The starting design was a 74-residue minibinder against a nucleotidyltransferase domain-containing protein from Betaproteobacteria. Every structure and binding outcome described here was predicted by computation, and none was measured.

Target sequence: MREYIGLFCADTQPTELRALRKLALVWMERMKTFRPYLAGAVWHGTATRLSDIYVQMFCDDSKSAEICLIDHRVDYEPRSVTGFRGELVDALSVSSLSPELGEHIGVHLMVYDLDDLRGALKPDSRGRLPRGDIDAVRALLADPQS

Starting design: QSRFRRFQAARAERIKAEFRPFLSDDERELLAAYPSDAILAGLIGGLEDYFASPADRLEGLRLFLRHNPRVAAQ

The predicted pose of the binder on its target:
Amino acid sequence: MREYIGLFCADTQPTELRALRKLALVWMERMKTFRPYLAGAVWHGTATRLSDIYVQMFCDDSKSAEICLIDHRVDYEPRSVTGFRGELVDALSVSSLSPELGEHIGVHLMVYDLDDLRGALKPDSRGRLPRGDIDAVRALLADPQS
Amino acid sequence: QSRFRRFQAARAERIKAEFRPFLSDDERELLAAYPSDAILAGLIGGLEDYFASPADRLEGLRLFLRHNPRVAAQ
């Protein structure tokens, strides 16, 4: 039981999760014109400081998202990551400092076509919403029980 | 451009160090030999999706390492 205190401790996980959600919100605000949605373990509440942040953007023009990063002088790595249907999706990956965690976190800004958004809003096989927009993330951060 | 790759490599070593106290000597050696931080990140993400509890995630990692030594040796 004590062997799990550092990495998987229930006492520290809520603090780490809130820190990750705050960092995710920073990136979602920066990219708000690209319809960002938070997904994965940070959205679902199962993340730890070892988790990456996945922001799904639904936009018509991936070049505009890249230009936005260039305009903010963000150092990013273009890459492919697995998307929510199992397909490879273009992503703009960054390392971003979490002031609260005191460490850099991987943030993947995934680029989907705007036409993908309708399917992305359907509940998953467990009836849960698989991703949340800026307002949903703000609501999670306002509620310490989430 | 390569700043993210250096970050990712350093993060892979951080992840290995965080798991090391919970693993047997054999499991530590398999994890230390992991060839790619992208594969490790994918494994961690999958464990988070599949297991709700941290104890189950650790056991899932142990089983994966023991049954997939070729991936660890790559």

The binder's first helix made most of the contacts. Its Phe4 and Phe7 lay against the target's strands, Arg11 reached the target loop from Arg49 to Asp52, and Phe19 and Phe22 rested near the target's N-terminus. Glu48 in helix 3, with Pro54, Arg57 and Leu58 in helix 4, extended the interface.

## Trial 1: Gln1 to Arg

In our computational screen, Gln1 to Arg was predicted to leave binding about unchanged. The binder's terminal Gln had only grazed target Glu77. Arg hydrogen-bonded to that residue through its backbone, which required no particular side chain. The starting design remained the current lead.

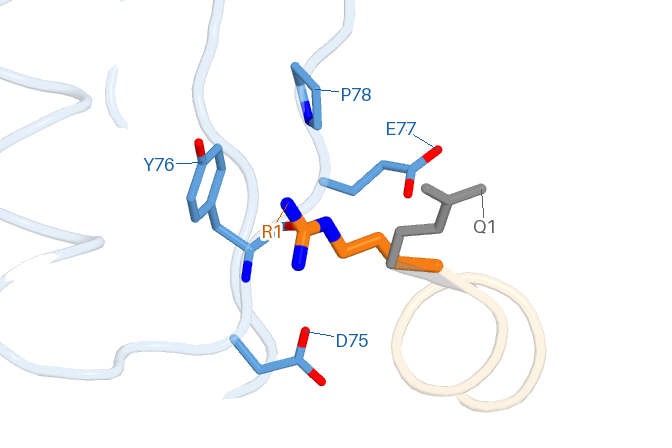
Gln1 to Arg near target Asp75 and Glu77, with the old side chain gray, the new one orange and target residues blue. Each close-up shows one of several predicted models, with close polar atoms joined by dashes; the text counts only contacts that most of the models share.

## Trial 2: Phe7 to Gly and Arg11 to Gln

Phe7 to Gly with Arg11 to Gln was classified as strongly affinity-reducing in the prediction, and gave no reliable pose. Phe7 had covered target Ser95 and His104 through Gly106, while Arg11 had bonded to the target backbone and paired with Asp52. The discarded variant lacked both a ring and a charge, so neither loss could be blamed alone.

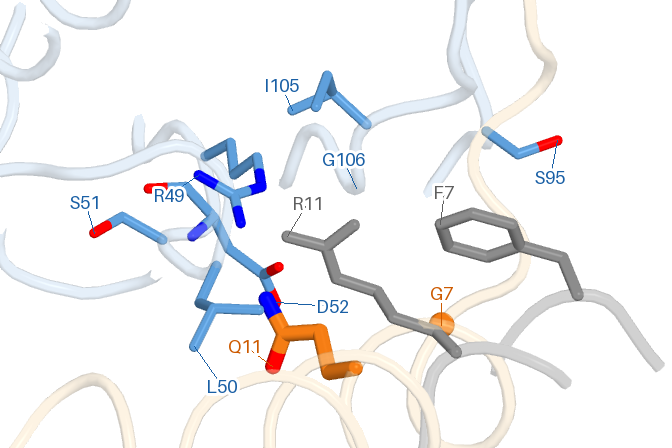
Phe7 to Gly and Arg11 to Gln, overlaid on the earlier pose near target Leu50, Asp52, Ser95 and Ile105.

## Trial 3: Asp37 to Tyr

In silico, the Asp37 to Tyr variant's affinity improved over the current lead. Asp37, in helix 3, had made no stable contact. The longer Tyr hydrogen-bonded to target Asp52 and His108, and probably also relieved the repulsion of an acid near Asp52. Binder Arg11 traded its bond to the target's His104 backbone for a salt bridge with Glu103. This variant became the current lead.

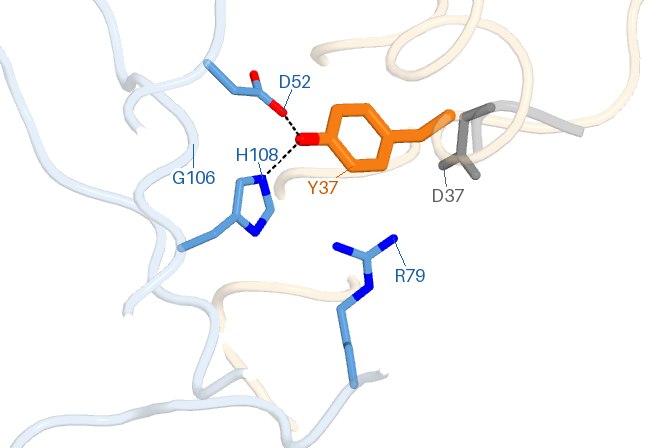
Asp37 to Tyr beside target Asp52 and His108.

## Trial 4: Ile44 to Glu

The Ile44 to Glu variant was predicted to bind the target far worse, and could not be placed with confidence. Ile44, in helix 3, had only brushed target Leu50, but a charge may have been costly in such nonpolar surroundings. Ile44 was retained.

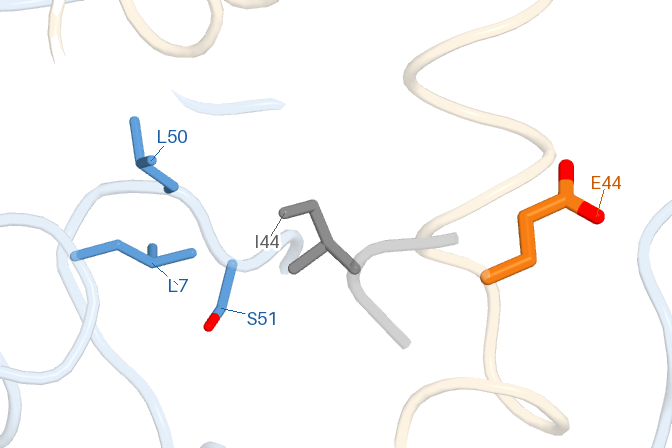
Ile44 to Glu, overlaid on the earlier pose near target Leu7, Leu50 and Ser51.

## Trial 5: Phe19 to Leu and Ile44 to Trp

Given Phe19 to Leu and Ile44 to Trp, the model expected essentially unaltered binding. Leu19 had much less contact with target Leu7 than Phe had, while Trp44 reached target Phe8 and binder Asp49 gained a hydrogen bond to target His44. Both positions stayed hydrophobic, and the gains may have offset the loss. Neither substitution was kept.

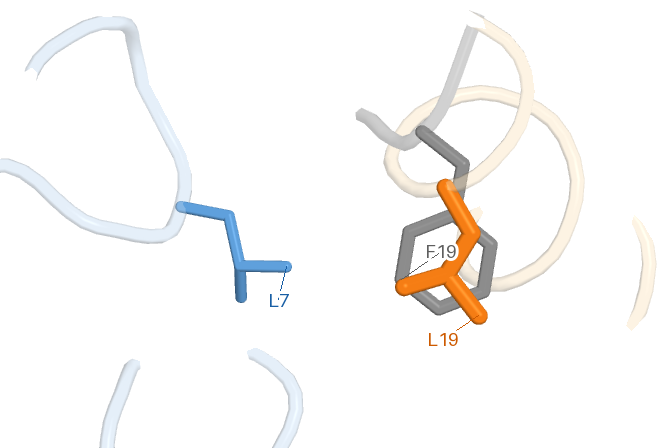
Phe19 to Leu beside target Leu7.

## Trial 6: Arg3 to Lys

Arg3 to Lys was predicted to strengthen binding. Both residues, early in helix 1, rested against target Asp75 and hydrogen-bonded to it through their backbone. Farther along, binder Phe22 gained packing against target Leu7, but the local contacts did not explain the improvement. Lys3 joined Tyr37 in the current lead.

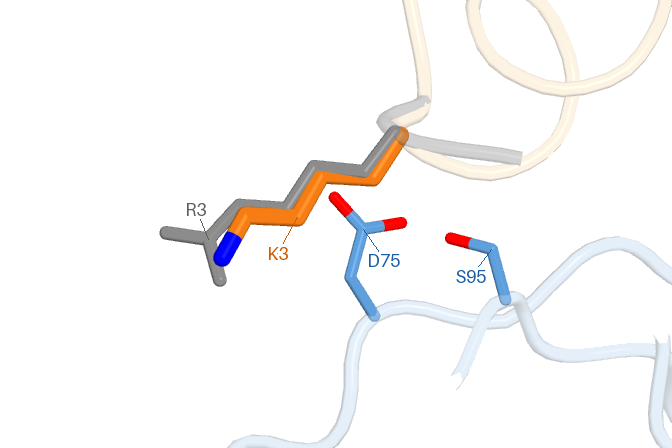
Arg3 to Lys near target Asp75 and Ser95.

## Trial 7: Arg14 to Asp and Glu48 to His

The predicted classification for Arg14 to Asp with Glu48 to His was sharply affinity-reducing, with no dependable pose. Arg14 had formed a salt bridge with target Glu103, despite lying near target Arg49, and Asp would have set one acid against another. Glu48 had touched target Ala41 and hydrogen-bonded to Ser51, where a ring might have fitted poorly. Either change could have been responsible, and both were dropped.

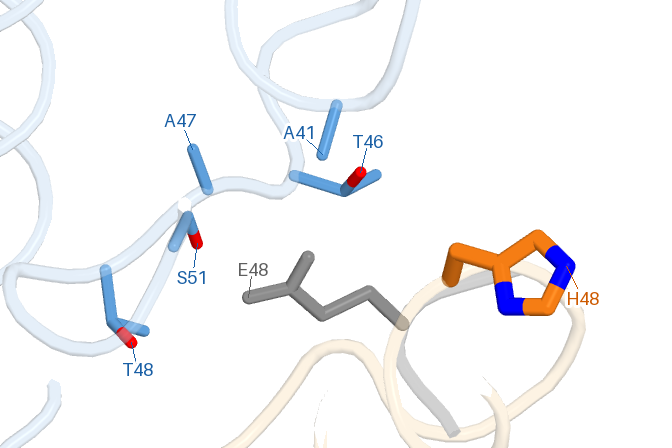
Glu48 to His, overlaid on the earlier pose near target Ala41, Thr46 and Ser51.

## Trial 8: Phe19 to Ser

With Phe19 to Ser, computed affinity fell far below that of the current lead, and no convincing pose emerged. Phe19 had been nestled against target Leu7 and Leu50. A small, polar Ser presumably left those leucines uncovered, and it was not adopted.

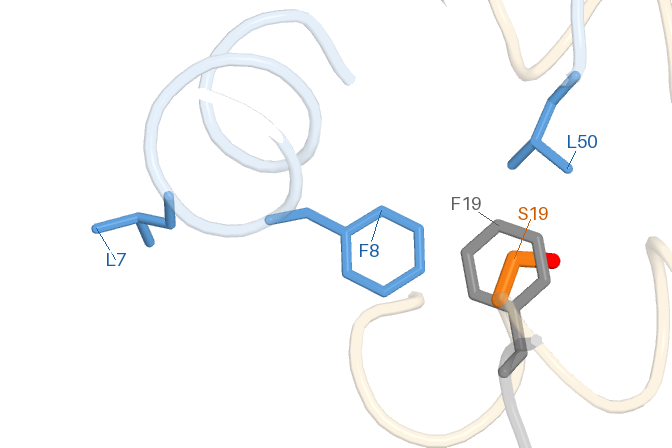
Phe19 to Ser near target Leu7, Phe8 and Leu50.

## Trial 9: Tyr37 to Leu

The Tyr37 to Leu variant was modelled as a much poorer binder, with an uncertain position on the target. Tyr37 had leaned on target His108 and hydrogen-bonded to both it and Asp52. Leu lacked the ring and the hydroxyl, suggesting that hydrophobic bulk alone was insufficient. Tyr37 stayed.

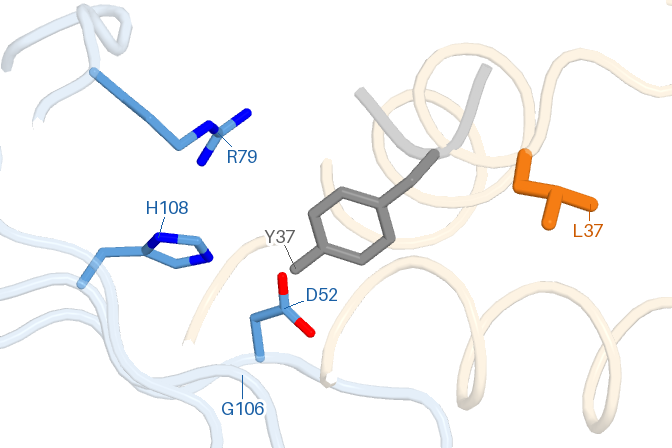
Tyr37 to Leu, overlaid on the earlier pose near target Asp52 and His108.

## Trial 10: Phe19 to Met and Glu48 to Gln

Given Phe19 to Met and Glu48 to Gln, expected binding was greatly diminished. Met19 lost target Leu50 and scarcely reached Leu7. Gln48 kept the bond to target Ser51 and added one to Thr48, but shifted its packing from Ala41 to Thr46. Binder Tyr37 also lost its hydrogen bond to target His108. The two substitutions' effects could not be separated, and the current lead stood.

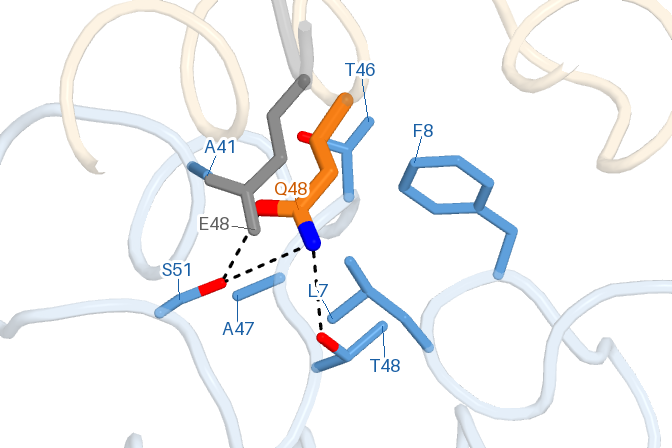
Glu48 to Gln near target Ala41, Thr46, Thr48 and Ser51.

## Trial 11: Lys3 to Ile

Our screen predicted that Lys3 to Ile would weaken binding severely. Ile kept the same contacts with target Asp75, but the pose shifted and binder Phe7 came away from target Ile105 and Gly106. A long, positive side chain may have suited the acidic neighbour better than a branched, neutral one. Lys3 was kept.

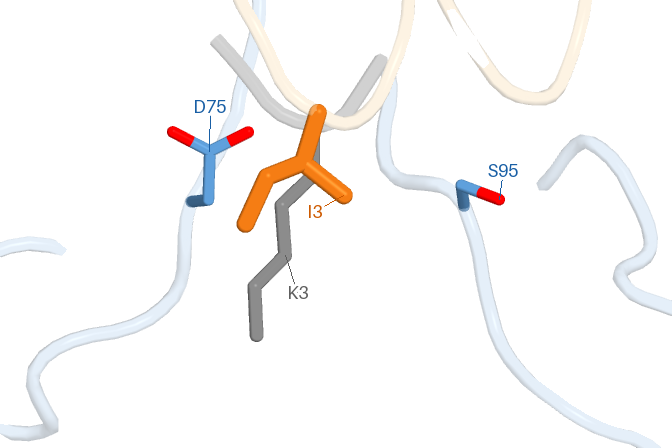
Lys3 to Ile near target Asp75 and Ser95.

## Trial 12: Phe19 to Asp

Phe19 to Asp was classed as strongly affinity-reducing by the prediction, and yielded no trustworthy pose. It put a short, charged side chain where the ring had met target Leu7 and Leu50. As with Ser, the likely cause was lost hydrophobic cover, and the variant was set aside.

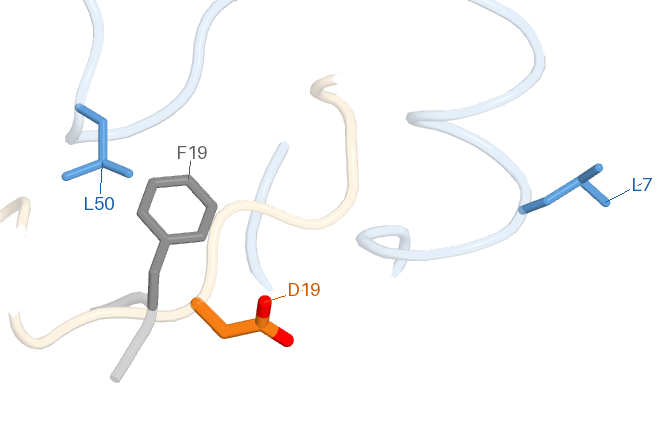
Phe19 to Asp near target Leu7 and Leu50.

## Trial 13: Arg11 to Asn

In silico, the Arg11 to Asn variant's affinity declined steeply, and its placement was unreliable. Arg11 had bonded to the target backbone at Arg49, Leu50 and Ser51 while forming salt bridges with Asp52 and Glu103. Short, neutral Asn probably could not span that network. Arg11 remained.

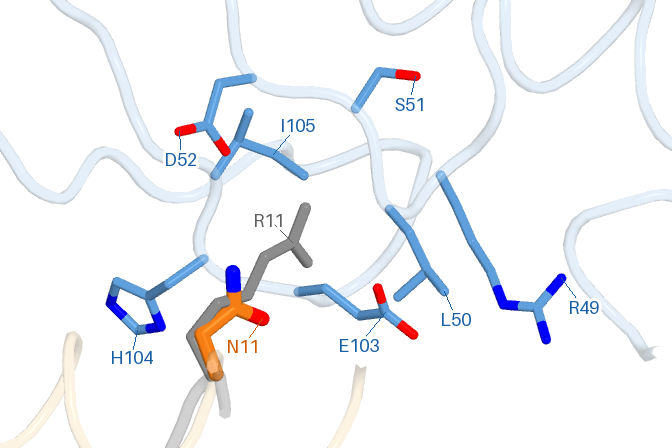
Arg11 to Asn near target Arg49 through Asp52 and Glu103.

## Trial 14: Phe22 to Tyr and Glu48 to Asp

The variant with Phe22 to Tyr and Glu48 to Asp was predicted to bind the target better. Tyr22 lay against target Arg2 and Tyr4, whereas Phe had met Leu7. Binder Phe19 likewise moved from Leu7 to Tyr4, and binder Glu18 gained a hydrogen bond to Tyr4. The shorter Asp48 preserved contacts with target Ala41 and Ser51 and added a bond from its backbone to Thr46. Either substitution, or both, may have helped, and the pair entered the current lead.

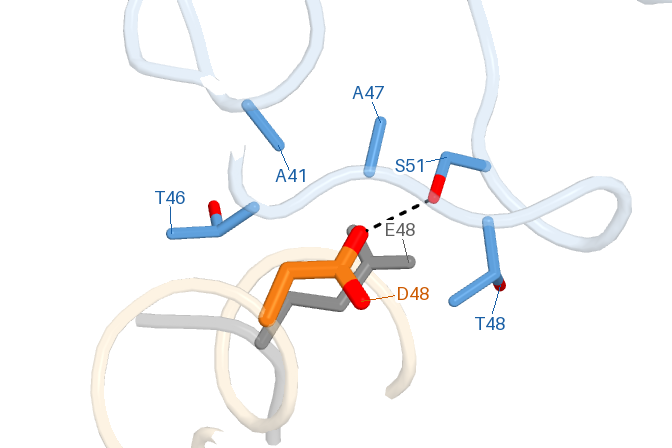
Glu48 to Asp near target Ala41, Thr46 and Ser51.

## Trial 15: Phe7 to Glu

Given Phe7 to Glu, the model expected much weaker binding. Glu hydrogen-bonded to target Ser95 and His104, and binder Lys3 and Gln8 added bonds nearby. However, position 7 lost target Ile105 and Gly106, and binder Arg11 and Arg14 no longer packed against target Leu50. The new polar contacts apparently could not replace that packing, so Phe7 stayed.

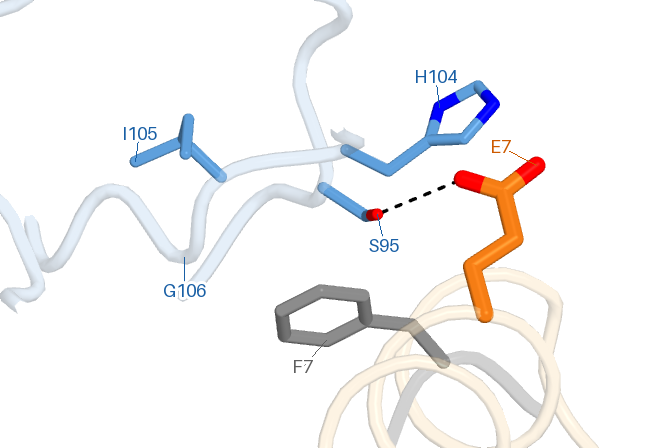
Phe7 to Glu near target Ser95, His104, Ile105 and Gly106.

## Trial 16: Phe7 to Glu and Asp48 to Glu

Phe7 to Glu with Asp48 to Glu was predicted to weaken binding greatly. Glu7 again lacked contact with target Ile105 and Gly106, and Glu48 gave up the backbone bond to target Thr46. Since Glu7 alone had caused a large predicted loss, this trial said little about position 48. Neither change was carried forward.

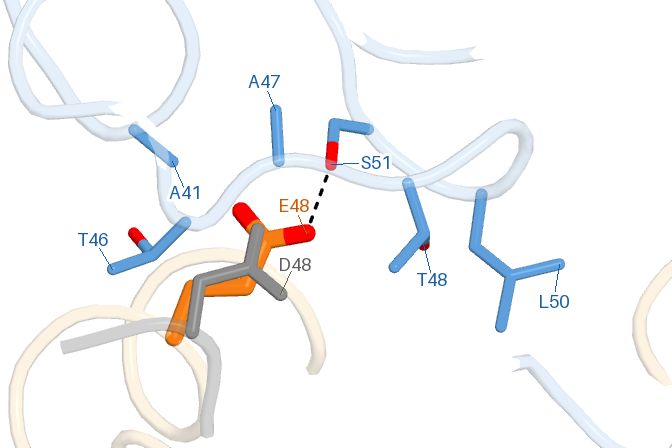
Asp48 to Glu near target Ala41, Thr46 and Ser51.

## What the target wanted from a binder

The best design came from trial 14 and carried Arg3 to Lys, Phe22 to Tyr, Asp37 to Tyr and Glu48 to Asp. Its interface was modelled with confidence, and its predicted binding was far better than the starting design's.

Final design: QSKFRRFQAARAERIKAEFRPYLSDDERELLAAYPSYAILAGLIGGLDDYFASPADRLEGLRLFLRHNPRVAAQ

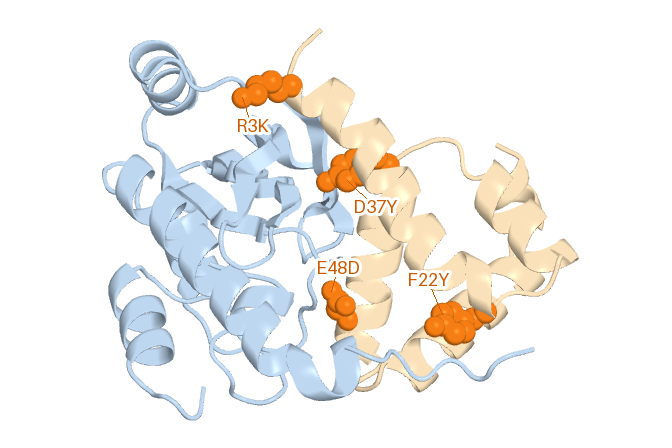
The final complex, with the target pale blue, the binder pale orange and side chains that differ from the start as orange spheres.

The predictions favored a binder with Phe7 against the target's strands, Arg11 between target Asp52 and Glu103, and Tyr37 bridging target Asp52 and His108. They also favored a large hydrophobic residue at binder position 19, with Phe the best supported, and a nonpolar one at 44, both beside target Leu50. At position 3, Lys was preferred to Arg and strongly preferred to Ile. Tyr22 and Asp48 were supported only as a pair, while binder Phe4 made broad contacts but was never varied.

The predictions disfavored acids at binder positions 7, 19 and 44, Ser at 19, a short neutral residue at 11 and Leu at 37. Extra hydrogen bonds did not make up for lost aromatic packing at position 7.